Interviewer: How does a binder grip a surface where small alanines sit among larger hydrophobic and polar side chains? That is the problem at this site on the MGS-like domain of the carbamoyl phosphate synthase large chain from Methanosarcina barkeri.

The target is: NVLPLTGKVFLSIRNADKTELVDVAKKLQAAGLELMGTEGTVNYLAQHGVFMDVVKKVHDGSPNVIDMMRRDEVNLIINTPTSKQSRRDGSRIRRAAVDFKVPYITTMQAAIAAAAAIETMKKGEELTIKSINEYHKEMEEE

The starting minibinder, 65 residues long, is: NRNEEELQALADKIIAFMQPVRRARERSGGGSMSDEELRQIFAFLDQARRYIRRRRRRIRRARRQ

Designer: It lays two helices against a mostly helical surface. All the structures and binding changes here are computed, not measured.

Interviewer: Might a binder mutant with F to V at position 17, L to H at 45 and A to G at 48 bind more poorly?

Designer: Yes, far poorer binding is expected. V17 and H45 let go of target A113, V17 also loses A116, and G48 gives up A117 and T120. Lost hydrophobic packing is the likely cause.

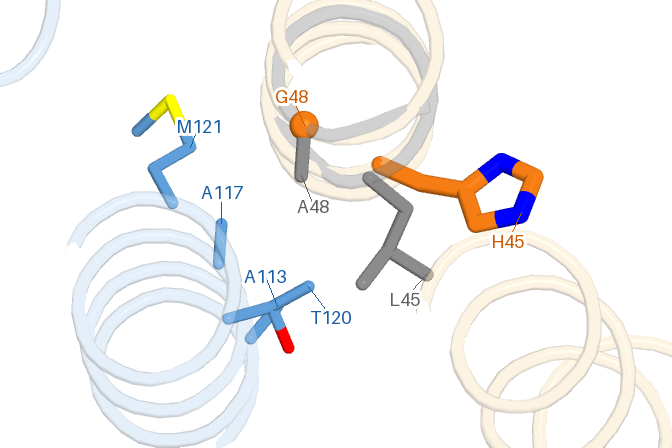
The swaps A to G at 48 and L to H at 45, with old side chains gray, new ones orange, and target A113, A117, T120 and M121 blue. Only one of the repeated predictions is pictured each time, with dashes for its possible hydrogen bonds; the text goes by what most predictions agree on, which may be fewer bonds.

Interviewer: Would I to E at position 59 with R to L at 63 be worth keeping?

Designer: No, predicted binding declines sharply. E59 trades target S131 for I132 and L63 settles against Y135, but the binder shifts and its first helix loses contacts with target G124, L127 and E134.

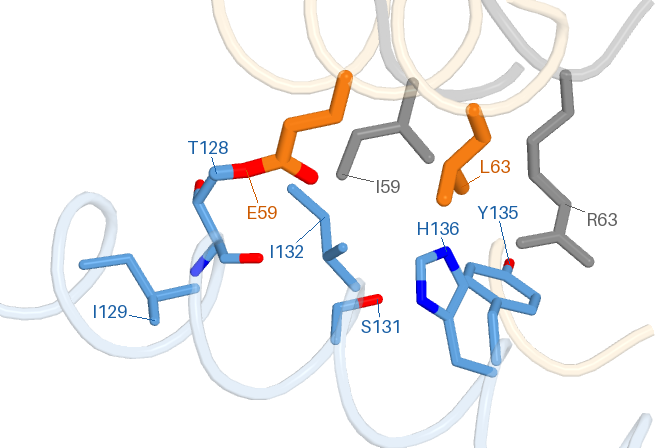
I to E at 59 and R to L at 63 near target T128, I132 and Y135, with the old binder overlaid on the new pose.

Interviewer: Do N to E at position 3, K to E at 13 and A to G at 62 reduce binding?

Designer: No, predicted binding holds. E3 gains target L127 but faces E134 with a like charge instead of a hydrogen bond. G62 loses target I132, and binder K13 had little contact to lose. The starting design stays.

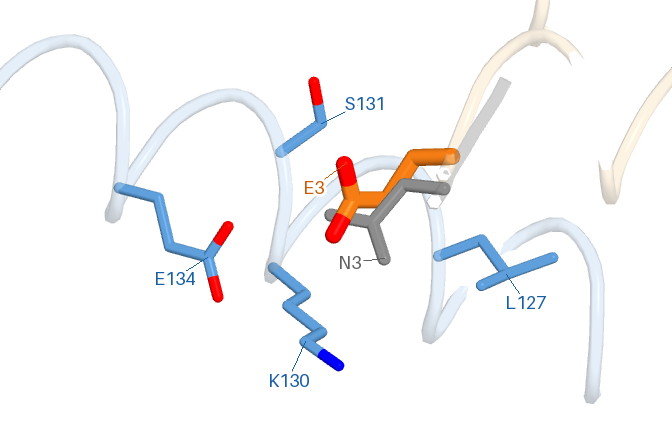
N to E at 3, beside target L127, S131 and E134.

Interviewer: Could F to L at position 17, I to L at 52 and I to E at 59 weaken the interaction?

Designer: Yes, a large loss is predicted. The binder moves, and although L52 reaches target G124 and E125, neither L17 nor E59 keeps a steady partner. Both E59 mutants shift, suggesting that a charge suits this packing position poorly.

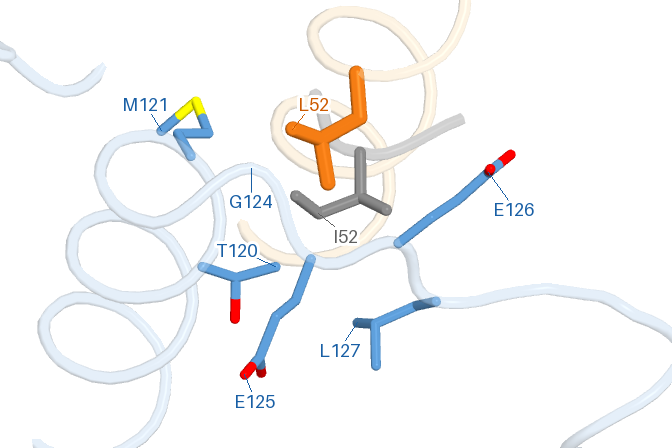
I to L at 52 near target T120, G124 and E125, with the old binder overlaid on the new pose.

Interviewer: Might F to Y at position 44 with R to Q at 63 bind more poorly?

Designer: No, predicted binding is similar. The ring loses target A110 but still lies against L3, I105 and A114, while either residue at 63 only grazes target Y135. Neither swap is kept.

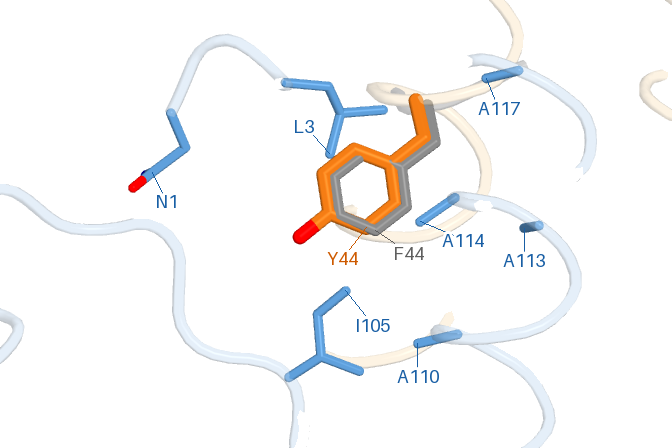
F to Y at 44, among target L3, I105, A110 and A114.

Interviewer: If E to I at position 36 and L to F at 45 were adopted, would they be worth keeping?

Designer: No, modelled binding declines. Position 36 has no steady partner either way. F45 still meets target A113, but binder A48 loses target T120, perhaps because the larger ring disturbs the close fit nearby.

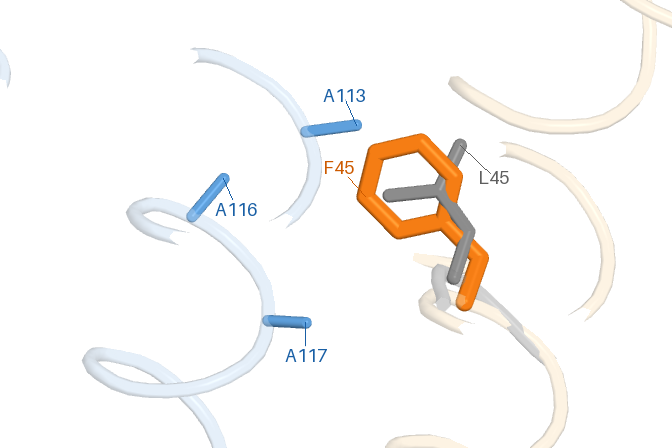
L to F at 45, beside target A113, A116 and A117.

Interviewer: Do K to E at position 13, F to Y at 44 and Q to M at 47 reduce binding?

Designer: Yes, they are predicted to reduce it. M47 gains target M121 but loses glutamine's hydrogen bond to the target's L3 backbone. The other two swaps appear in mutants that hold steady, so suspicion falls on M47, without proof.

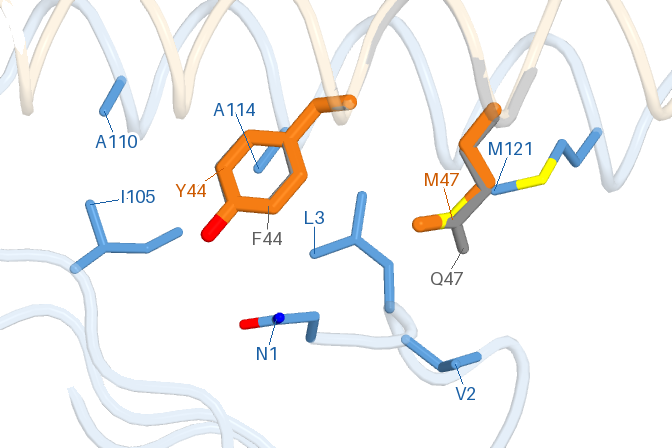
F to Y at 44 and Q to M at 47, with target V2, L3, I105 and M121.

Interviewer: Could L to P at position 7 with E to I at 37 weaken the interaction?

Designer: Yes, the prediction is far worse, with no reliable placement of the binder. L7 normally rests on target G124 and L127, and E37 hydrogen-bonds to target T107. Proline may disrupt the helix, and isoleucine's side chain cannot make that bond.

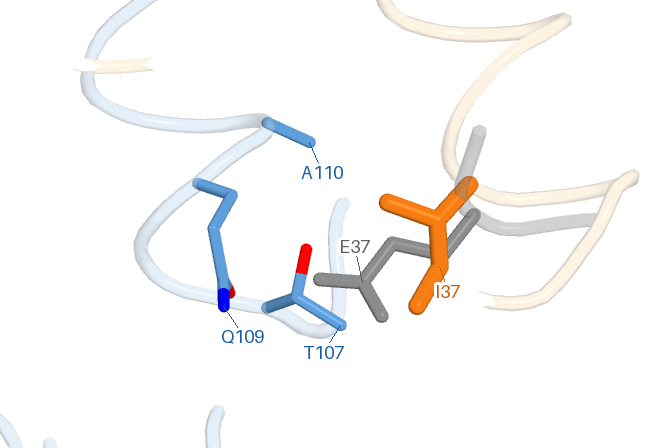
E to I at 37, with target T107, Q109 and A110.

Interviewer: Might Y to F at position 51 with R to K at 55 bind more poorly?

Designer: No, it is expected to bind better, and becomes the best design so far. F51 keeps target L5 and M121 and adds E125, while K55 stays on target T128. Binder E4 and R63 also engage target Y135. Shedding the hydroxyl may suit the ring's hydrophobic neighbours, but the swaps share the credit.

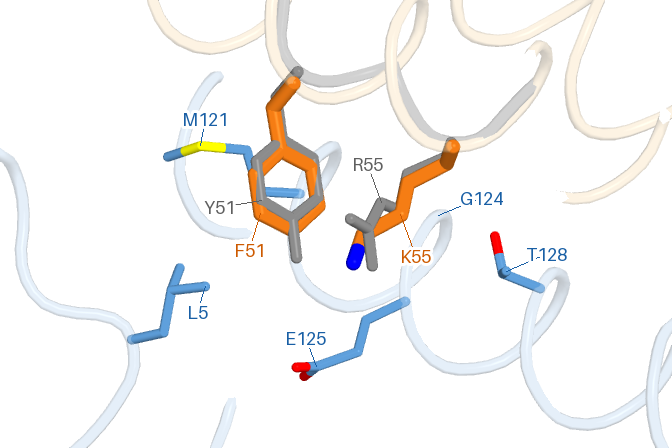
Y to F at 51 and R to K at 55, with target L5, M121, E125 and T128.

Interviewer: On that new base, would I to M at position 52, K to E at 55 and I to P at 59 be worth keeping?

Designer: No, predicted binding falls steeply. The binder shifts, M52 leaves target T120, and both E55 and P59 lose target T128. A reversed charge and a helix-breaking proline plausibly unseat this stretch.

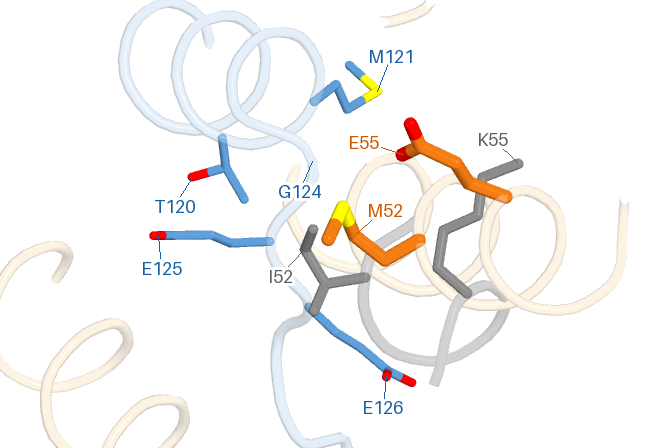
I to M at 52 and K to E at 55 near target G124, E125 and E126, with the old binder overlaid on the new pose.

Interviewer: Do I to L at position 41, Q to R at 47 and F to W at 51 reduce binding?

Designer: Yes, greatly, by prediction. W51 keeps the same partners, but the pose changes: L41 loses target Q109 and A113, and R47 loses target V2 and L3, including the L3 backbone bond.

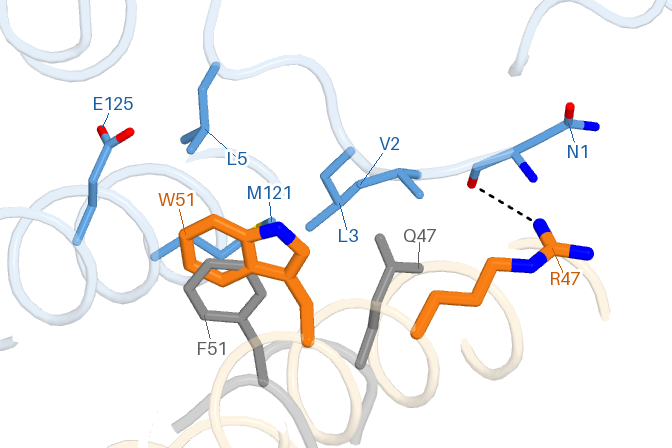
F to W at 51 and Q to R at 47, with target N1, L3, L5 and M121.

Interviewer: Could N to Y at position 3, F to V at 44 and Q to D at 47 weaken the interaction?

Designer: Yes, weakening is expected. Y3 adds target K130, but V44 trades target I105 for A113, and D47 keeps its bond to the target's L3 backbone while losing that to N1. The shorter side chains may reach these loops less well.

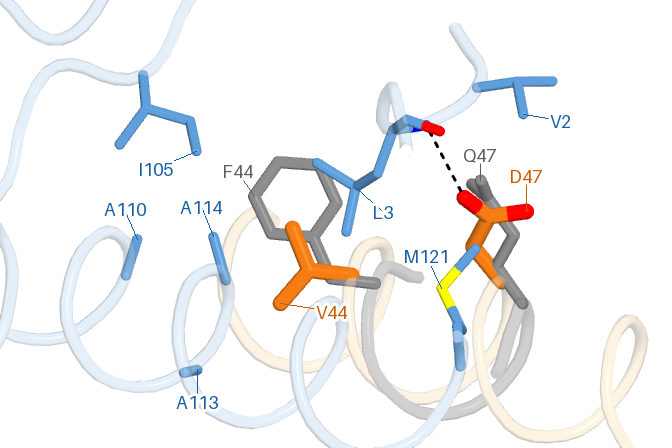
F to V at 44 and Q to D at 47, with target V2, L3, I105 and A113.

Interviewer: Might I to H at position 41, L to W at 45 and K to D at 55 bind more poorly?

Designer: Yes, much poorer binding is expected, and no trustworthy pose emerges to show new contacts. Binder I41 and L45 both sit against target A113, where polar histidine and bulky tryptophan may fit badly.

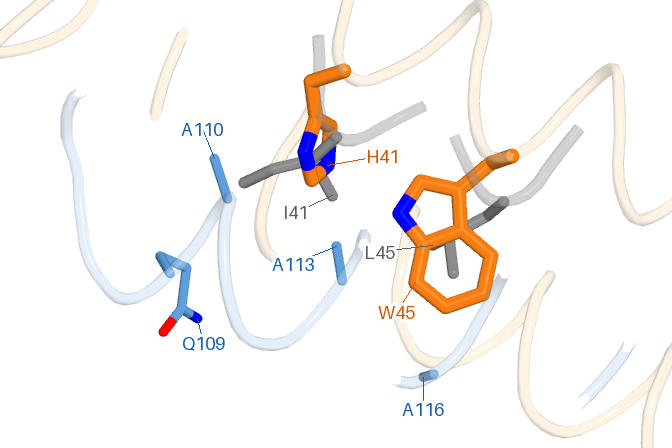
I to H at 41 and L to W at 45, with target Q109, A110 and A113.

Interviewer: Would L to F at position 10, I to A at 41 and A to G at 48 be worth adopting?

Designer: No, computed binding drops heavily. F10 adds target L127, but A41 only brushes target Q109, A110 and A113, and G48 again loses target A117 and T120. Shrinking side chains opposite alanines probably leaves gaps.

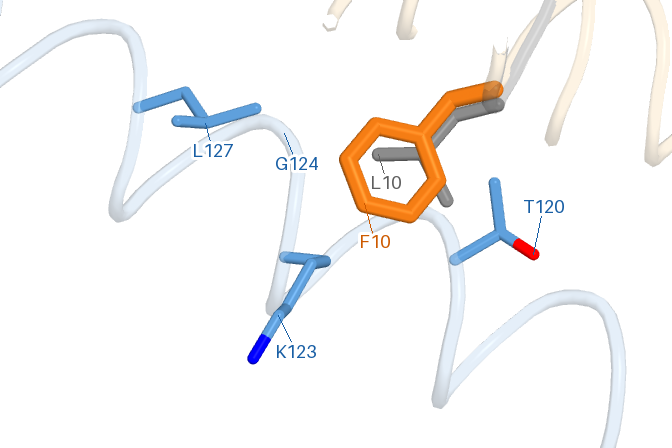
L to F at 10, beside target T120, K123 and L127.

Interviewer: Does N to D at position 3 with I to V at 59 reduce binding?

Designer: No, modelled binding holds. D3 keeps a hydrogen bond to target S131 but loses E134 and L127. V59, branched like isoleucine, still covers target T128 and S131. The best design so far is unchanged.

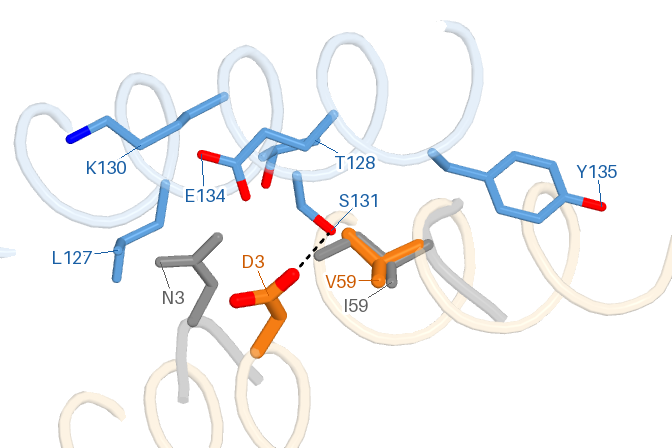
N to D at 3 and I to V at 59, with target T128, S131 and E134.

Interviewer: Could E to Q at position 6, I to V at 59 and A to L at 62 weaken the interaction?

Designer: Unlikely; they are predicted to strengthen it, and all three carry forward. Q6 and V59 keep their partners. Where alanine scarcely reaches target I132, L62 lies against S131, I132 and Y135. That added packing is the likeliest explanation, though no mutant isolates it.

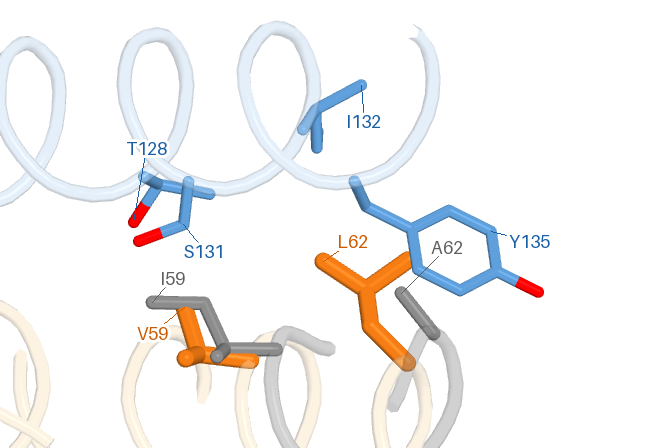
I to V at 59 and A to L at 62, with target T128, S131, I132 and Y135.

Interviewer: Might Q to L at position 40, I to M at 41 and F to M at 44 bind more poorly?

Designer: No, similar binding is expected. L40 exchanges a hydrogen bond to the target's Y104 backbone for contact with I105. Both methionines keep the old partners, and M44 adds target V2 and A110, so a ring seems dispensable there. These swaps are not kept.

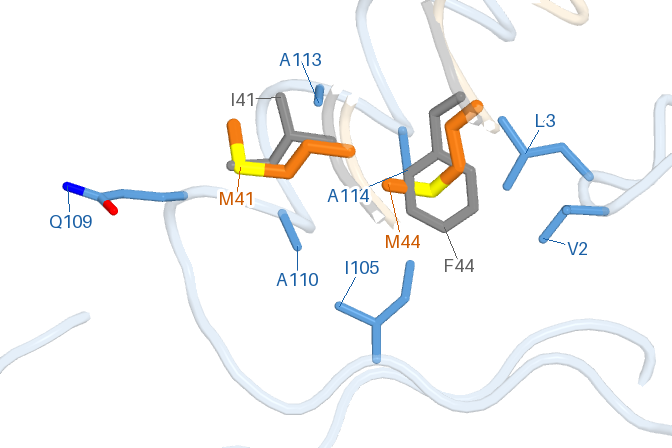
F to M at 44 and I to M at 41, with target L3, I105, Q109 and A110.

Interviewer: Would I to V at position 14, E to T at 37 and F to I at 44 be worth keeping?

Designer: No, predicted binding declines. V14 meets target T120, but T37 loses the hydrogen bond to target T107, and I44, like valine there, trades target I105 for A113.

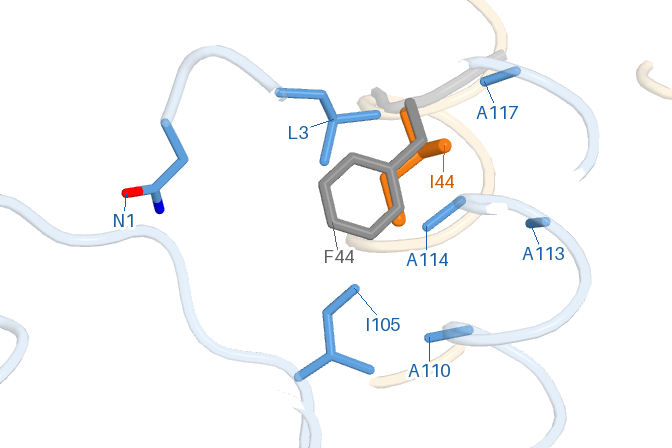
F to I at 44, among target L3, I105, A113 and A114.

Interviewer: Which design comes out best overall?

Designer: The one with E to Q at position 6, Y to F at 51, R to K at 55, I to V at 59 and A to L at 62, which is predicted to bind better than the start.

Its sequence is: NRNEEQLQALADKIIAFMQPVRRARERSGGGSMSDEELRQIFAFLDQARRFIRRKRRRVRRLRRQ

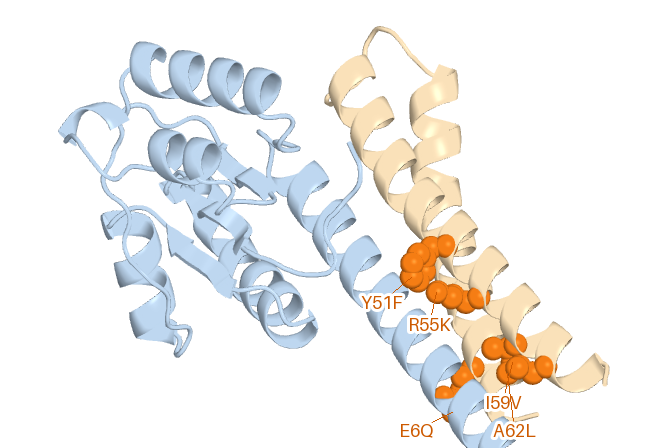
The final complex, with the target pale blue, the binder pale orange and side chains that differ from the start as orange spheres.

Interviewer: What does this target want from a binder?

Designer: Because the swaps come in groups, each preference is an inference. The predictions favor close hydrophobic packing over the target's alanine-rich helix, from binder F17, isoleucine or methionine at 41, L45 and A48. Position 44 seems to need enough reach for target I105, which phenylalanine, tyrosine and methionine provide. Farther along, they favor F51 against target L5 and M121, isoleucine or valine at 59 against T128 and S131, and leucine at 62 against I132 and Y135.

They also favor keeping hydrogen bonds from binder E37 to target T107 and from binder Q47 to the target's N1 and L3 backbone. They point away from proline in the helices, glutamate at 59, smaller residues at 17 or 48, alanine at 41, short branched side chains at 44, and rings at 45.